Engineer: The target is a thiamine-binding protein from Nesterenkonia, and the site is a helical face with adjoining strands and loops.

Target sequence: MLVAFSVAPATADTPEGSVSAAVAEAVRIVRASGLPHETTSMFTTLEGEWDEVFEVIRRATDAVTAVSSRVSLVIKADIRPGFTHQLTEKVTRLEQQLNRE

Starting nanobody, numbered sequentially along its chain: QVQLVESGGGLVQAGGSLRLSCAASGSISSINIRGWYRQAPGKQRELVAAIDSADRITYADSVKGRFTISRDNAKNTVYLQMNSLKPGDTAVYYCNLDQIRGYLVTQYWGQGTQVTVSS

Folding the sequences together gives this model.
């Protein structure tokens, strides 16, 4: 499956330095996952199976909840059973759809 | 605005070494991640190594023990020392910078430098 996600603190009270450090940890978790990924300004796109993709999203989200009492998580998935190696062709279309919202 | 300039690629025999450099110009956020990705023909781009502003380092399993990432803050430059090169390391190597300001992540990429490892 191809999954784009965005995770952000939903509170105004968290200092920018603490938010930036939490976001940097989320980016590190994605990079260390070994999953195919690409990041744009607001979204990271992953390719993989259910458990491996959503474990990464959960861990990235946990890094943000460690510094924020409320977190906004947006997920969009393109699920095509039996297809792999879709990241290069699909990422532009999925990210364009998310950026319009 | 940030520009990234890569250097140090080329042709090398298997077992040899290369050192890649990535100089950054412009304003860089205090919280950032710098690294290297590579892409071989017909393959997906993959992380090779990354170093963040807290000096935490990540390597791909395929390069652990052979490649070393380092940073020179005075020159605003990141290096990738590649030792014990194998033909499977042949790819275009891209340097990368993620700037992090709050929840905003801004990515910059170099143009890529070819590394070719002959058997």
């Amino acid at each position: 499956m191809l999954v784009a996600f965005s995770v952000a603190p939903a509170t105004a009270d968290t200092p920018e330095g603490s938010v930036s450090a939490a976001v940097a940890e989320a980016v590190r978790i994605v990079r260390a996952s070994g999953l195919p990924h690409e990041t744009t300004s607001m979204f990271t796109t992953l390719e993989g199976e259910w458990d491996e993709v959503f474990e990464v999203i959960r861990r990235a989200t946990d890094a943000v909840t460690a510094v924020s009492s409320r977190v906004s998580l947006v997920i969009k998935a393109d699920i095509r059973p039996g297809f792999t190696h879709q990241l290069t062709e699909k990422v532009t279309r999925l990210e364009q759809q998310l950026n319009r919202e | 605005q940030v520009q990234l300039v890569e250097s140090g690629g080329g042709l090398v025999q298997a077992g040899g070494s290369l050192r890649l450099s990535c100089a950054a110009s412009g304003s860089i956020s205090s919280i950032n991640i710098r690294g290297w990705y590579r892409q071989a023909p017909g393959k997906q781009r993959e992380l090779v190594a990354a170093i963040d502003s807290a000096d935490r380092i990540t390597y791909a399993d395929s390069v652990k023990g052979r490649f070393t990432i380092s940073r020179d803050n005075a020159k605003n430059t990141v290096y990738l020392q590649m030792n014990s090169l194998k033909p499977g390391d042949t790819a275009v190597y891209y340097c990368n910078l993620d700037q992090i300001r709050g929840y905003l992540v801004t990515q910059y990429w170099g143009q890529g430098t070819q590394v070719t490892v002959s058997s």

Analyst: All structures and binding effects here are predictions, so experiments might show otherwise.

Engineer: The starting binder has no reliable pose to read contacts from. Do T58I in CDR2 and Y103N in CDR3 leave its prospects intact?

Analyst: Yes, and predicted binding improves, making this variant the template for further changes. I58 rests against target R28, R31 and A32, and N103 against target A8. Either contact could explain the gain.

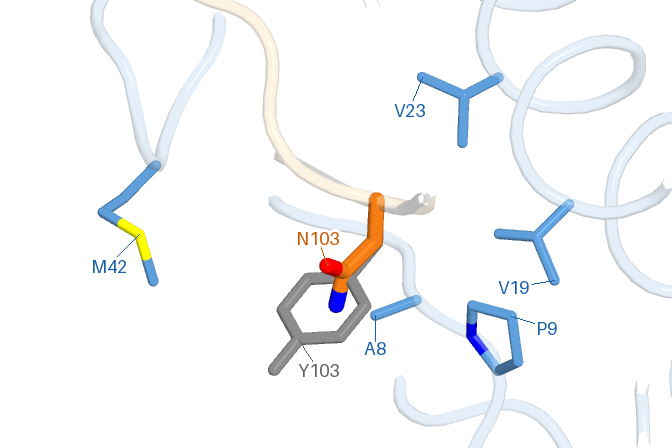
Y103N near target A8, P9 and V19, with the old side chain gray, the new orange and target residues blue. Throughout, dashed lines are the polar contacts of just the one model drawn; the discussion ignores those that don't recur across predictions.

Engineer: In CDR1, I33 touches target V27 and R31, while A54 in CDR2 has no steady partner. Is I33L with A54E an upgrade?

Analyst: No, more of a predicted sidegrade, so the template stays. L33 keeps only the target R31 contact, apparently at little cost, and E54 finds no partner.

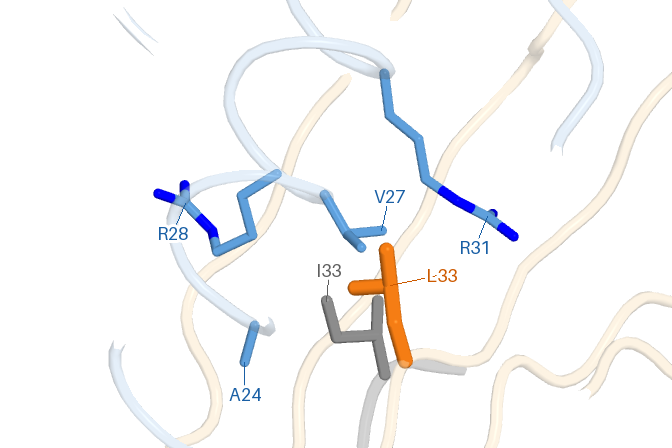
I33L beside target A24, V27, R28 and R31.

Engineer: I58 lies against target R28, R31 and A32, and Q107 in CDR3 against target T39. Are I58Y and Q107S tolerated?

Analyst: No, predicted affinity falls sharply, with no reliable pose. Tyrosine may be too bulky, or serine too short.

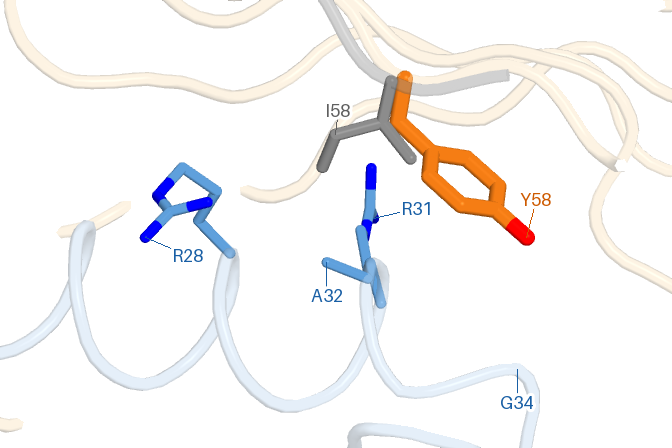
I58Y beside target R28, R31 and A32.

Engineer: Binder I31 in CDR1 meets target S20 and A21, R101 in CDR3 grazes target E16 and S20, and I58 sits farther along that helix. Do I31F, I58V and R101K impair binding?

Analyst: Yes, predicted binding is badly impaired, and the pose is uncertain. Phenylalanine might crowd the helix or valine leave a gap, but the changes cannot be separated.

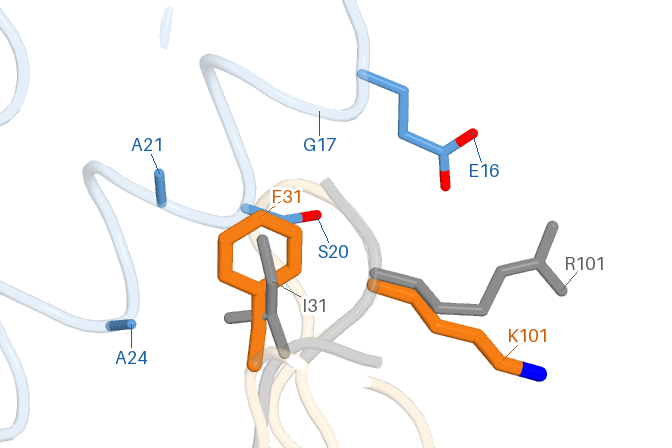
I31F and R101K near target E16, S20 and A21.

Engineer: In CDR3, D98 forms a salt bridge with target R31, and I100 covers target S20, V23 and A24. R34 in CDR1 brushes target R31. What would you expect from R34P, D98P and I100V?

Analyst: Expect roughly unchanged binding, so the template stays. V100 and P34 keep their predecessors' contacts. Target R31 now lies against binder P98 and A50 and hydrogen-bonds to binder I33's backbone. That may offset losing the salt bridge and I58's contact with target R28.

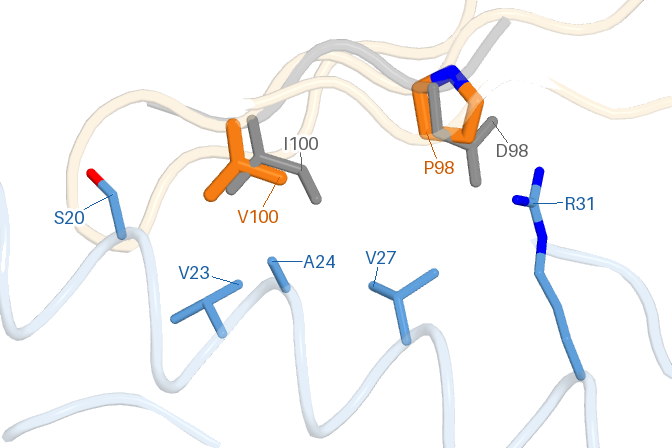
I100V and D98P facing target S20, V23, A24 and R31.

Engineer: R34 skims target R31, and N103 touches target A8. Is the variant with R34M and N103P worse than the template?

Analyst: No, it is predicted to be equivalent and is not kept. M34 has no steady contact, while P103 meets target V19, perhaps trading one small contact for another.

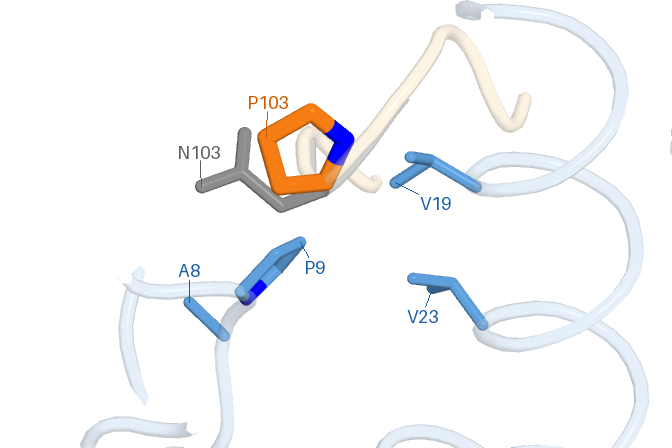
N103P near target A8, P9 and V19.

Engineer: I33 contacts target V27 and R31. R56 in CDR2 pairs with target E25 but sits near the like charge of target R28. Do I33P and R56W leave binding intact?

Analyst: No, modelled binding suffers greatly, with no settled pose. Tryptophan cannot keep the salt bridge, and proline may distort CDR1.

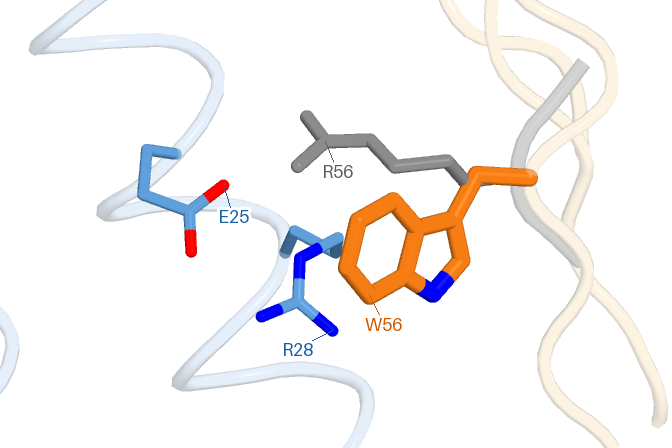
R56W overlaid on the template's pose near target E25 and R28.

Engineer: I100 covers target S20, V23 and A24, and R101 just reaches target E16 and S20. Is I100T with R101D an upgrade?

Analyst: No, a large predicted downgrade, without a dependable pose. Threonine may be too polar for that patch, and aspartate could repel target E16.

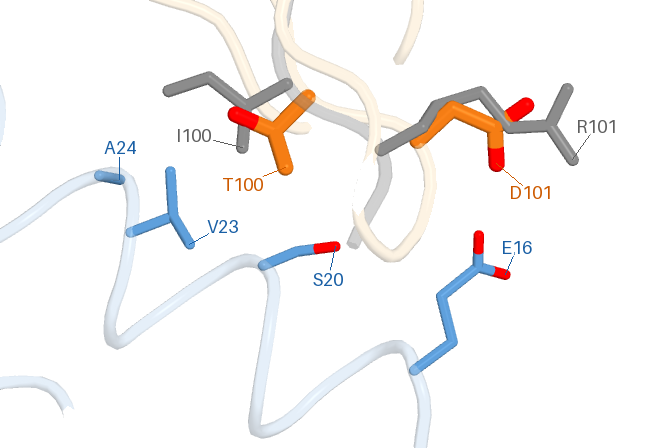
I100T and R101D overlaid on the template's pose near target E16, S20, V23 and A24.

Engineer: R56 and D98 pair with target E25 and R31 respectively, while R101 grazes target E16 and S20. Are R56E, D98W and R101Y tolerated?

Analyst: No, much predicted affinity is lost, and no clear pose emerges. Removing both salt bridges and putting an acid beside target E25 is a plausible cause.

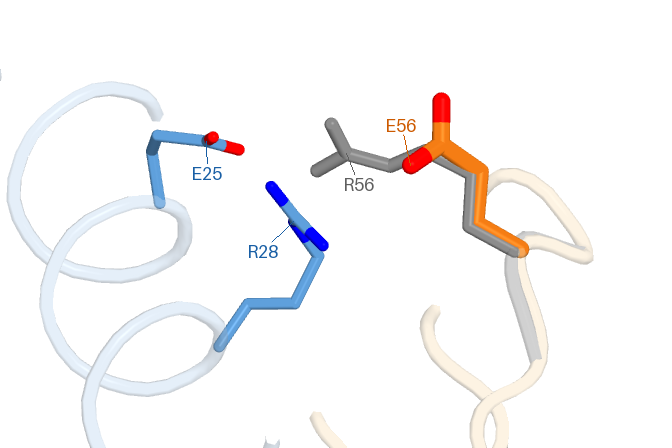
R56E overlaid on the template's pose beside target E25 and R28.

Engineer: Take D98, paired with target R31, and I100, on target S20, V23 and A24. Do D98N and I100L impair binding?

Analyst: Yes, severely in the prediction, leaving the pose unresolved. Leucine's different branching may fit poorly. Asparagine also removes a charge, although the D98P variant manages without it.

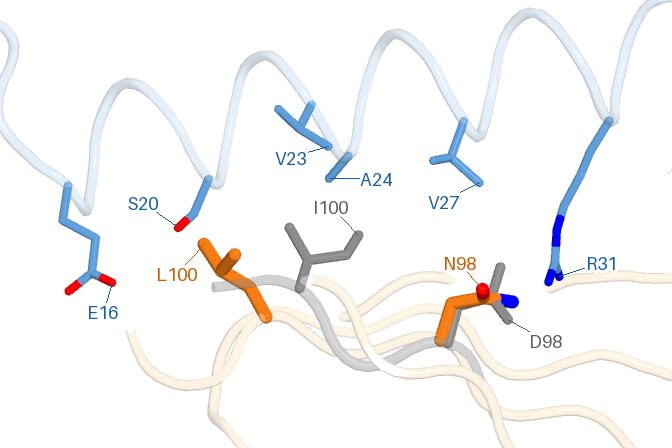
I100L and D98N overlaid on the template's pose near target S20, V23, A24 and R31.

Engineer: Binder I31 touches target S20 and A21, R56 pairs with target E25, and Q107 meets target T39. What would you expect from I31S, R56Y and Q107S?

Analyst: Expect much weaker binding, likely, with no trustworthy pose. Two shortened side chains and a lost charge pair could each contribute.

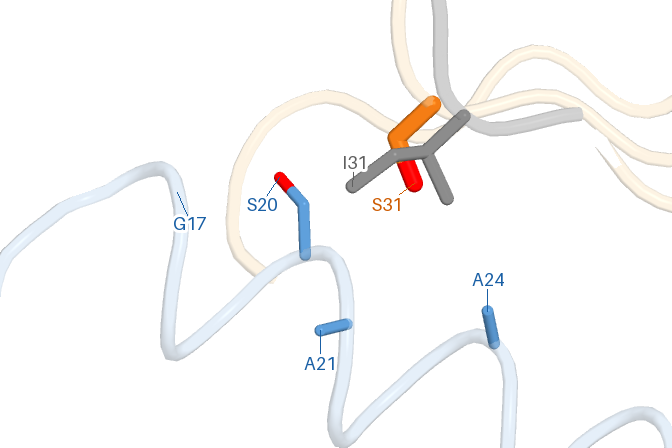
I31S near target G17, S20 and A21.

Engineer: D52 in CDR2 brushes target R28, I58 contacts target R28, R31 and A32, and G102's backbone in CDR3 hydrogen-bonds to target S20. Is the variant with D52S, I58F and G102R worse?

Analyst: Yes, it is computed to be far worse and cannot be placed reliably. The ring may crowd the helix, or CDR3 may need glycine's flexibility.

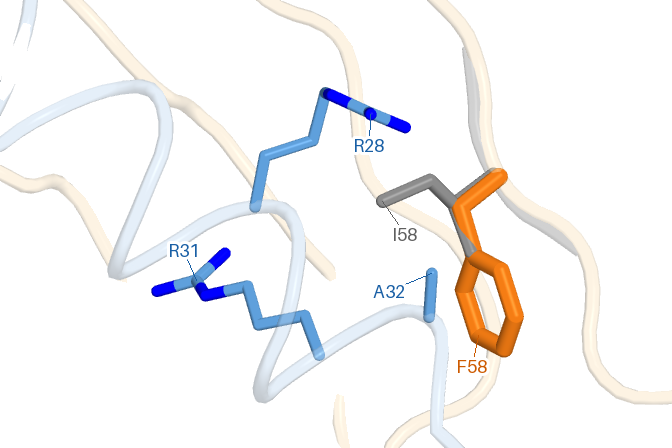
I58F overlaid on the template's pose against target R28, R31 and A32.

Engineer: I33 touches target V27 and R31, G35 in CDR1 has no steady contact, and V105 in CDR3 skims target V23, V27 and S41. Do I33L, G35D and V105I leave binding intact?

Analyst: Yes, and predicted binding improves, giving a new template. D35 forms a salt bridge with target R31, which loses its hydrogen bond to binder N96. L33 lies on target A24, V27 and R28, and I105 on target V23, V27 and T39. Since the earlier I33L variant is neutral, the new charge pair or fuller packing at 105 seems the likelier source.

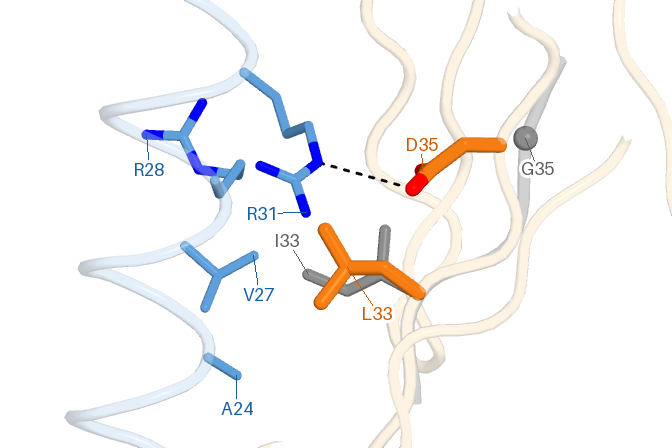
I33L and G35D facing target A24, V27, R28 and R31.

Engineer: R34 and A54 have no steady contacts here, and D98 still pairs with target R31. Are R34M, A54E and D98S an upgrade?

Analyst: Yes, a predicted upgrade, and all three enter the template. S98 hydrogen-bonds to target R31, M34 and E54 lack partners, and binder R45 loses its salt bridge to target E38. With D35 present, a second acid at that arginine may be unnecessary, though the contacts do not clearly explain the gain.

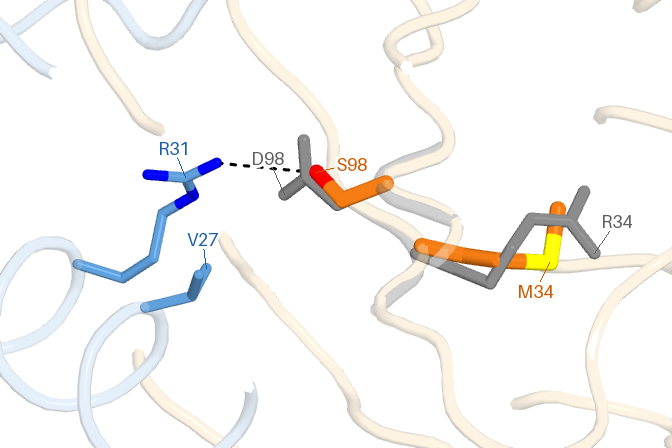
D98S and R34M shown with target V27 and R31.

Engineer: D35 pairs with target R31, I100 covers target S20, V23 and A24, and G102's backbone bonds to target S20. Are D35G, I100K and G102P tolerated?

Analyst: No, predicted affinity drops steeply, and the pose becomes uncertain. Possible causes are the deleted salt bridge, a charge on a mostly nonpolar patch, and a stiffened loop.

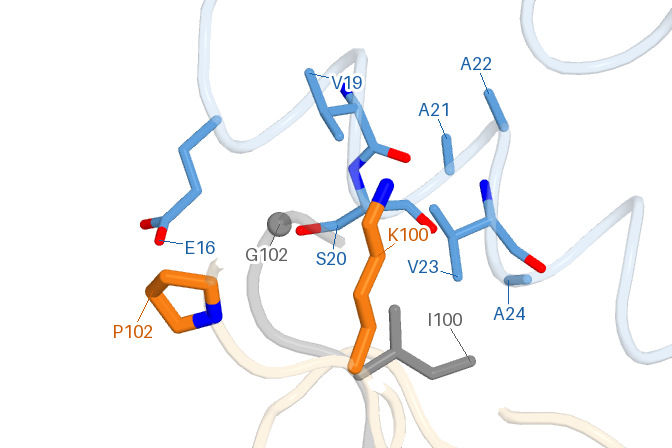
I100K and G102P overlaid on the template's pose near target S20, V23 and A24.

Engineer: Neither I57 in CDR2 nor Q99 in CDR3 steadily touches the target. Do I57P and Q99D impair binding?

Analyst: No, they improve modelled binding and join the template. P57 only grazes target R28, and D99 has no steady contact. Elsewhere, D52 gains a salt bridge to target R28, L33 settles against target A24, and framework L47 meets target H37. The effect looks indirect, perhaps through loop shape.

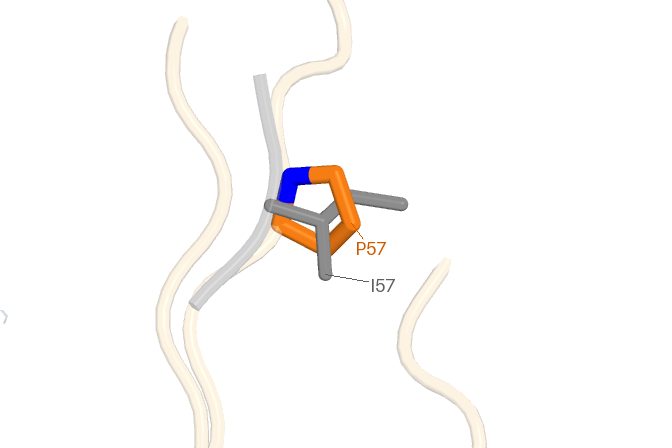
I57P, with no target residue close enough to draw.

Engineer: A50 in CDR2 touches target R31, R56 pairs with target E25 and leans on target R28, and I58 meets target R28, R31 and A32. What would you expect from A50K, R56Y and I58L?

Analyst: Expect far weaker binding, with no convincing pose. Lysine could repel target R31, tyrosine forfeits a salt bridge, and leucine may fit less snugly.

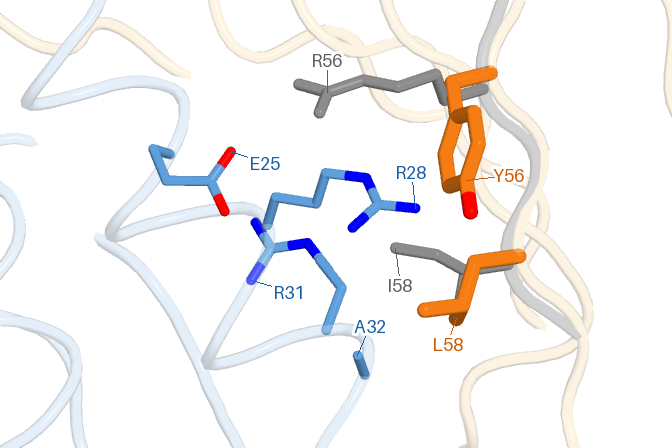
I58L and R56Y overlaid on the template's pose near target E25, R28, R31 and A32.

Engineer: D35 pairs with target R31, while M34 and E54 lack steady partners. Is the variant with the reversions M34R, D35G and E54A worse than the template?

Analyst: Yes, far worse in the prediction, and its pose is unclear. Losing D35 is the likeliest cause, since it alone of the three makes a steady contact.

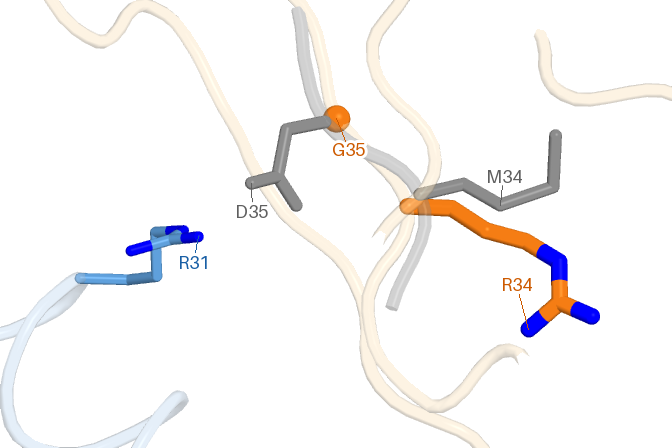
D35G and M34R overlaid on the template's pose with target R31.

Engineer: D35 holds target R31, and I100 rests on target S20, V23 and A24. Do D35A and I100T leave binding intact?

Analyst: No, computed binding is heavily impaired, with no reliable pose. The missing charge, the more polar side chain at 100, or both may be responsible.

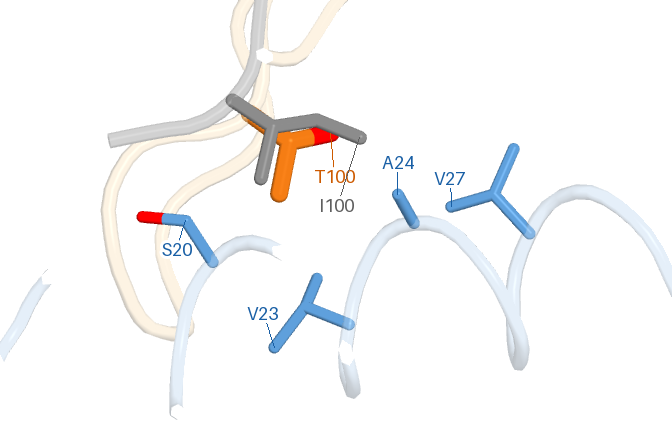
I100T overlaid on the template's pose near target S20, V23 and A24.

Engineer: Which design comes out best?

Analyst: The template carrying I33L, R34M, G35D, A54E, I57P, T58I, D98S, Q99D, Y103N and V105I. It is predicted to bind far better than the start, with moderate confidence in its interface.

Final sequence: QVQLVESGGGLVQAGGSLRLSCAASGSISSINLMDWYRQAPGKQRELVAAIDSEDRPIYADSVKGRFTISRDNAKNTVYLQMNSLKPGDTAVYYCNLSDIRGNLITQYWGQGTQVTVSS

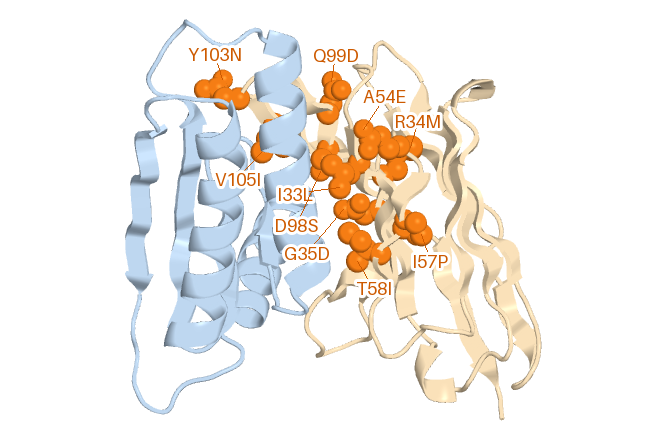
The final complex, with the target pale blue, the binder pale orange and side chains that differ from the start as orange spheres.

Engineer: What does this target want from a binder?

Analyst: The predictions favor matching the helix's charges: acids at binder 35 and 52 for target R31 and R28, and arginine at 56 for target E25. Binder S98 and framework Y37 add hydrogen bonds to target R31, with small A50 alongside.

They also favor aliphatic side chains along the helix: isoleucine at binder 31, 58 and 105, leucine or isoleucine at 33, and isoleucine or valine at 100. Binder G102 offers its backbone to target S20, and Q107 reaches target T39 and T40.

They disfavor variants that remove binder D35, R56 or G102, shorten Q107, replace I58 with a ring or even a similar aliphatic residue, or put leucine or a polar side chain at 100. Because those changes all come in combinations, each warning remains an inference.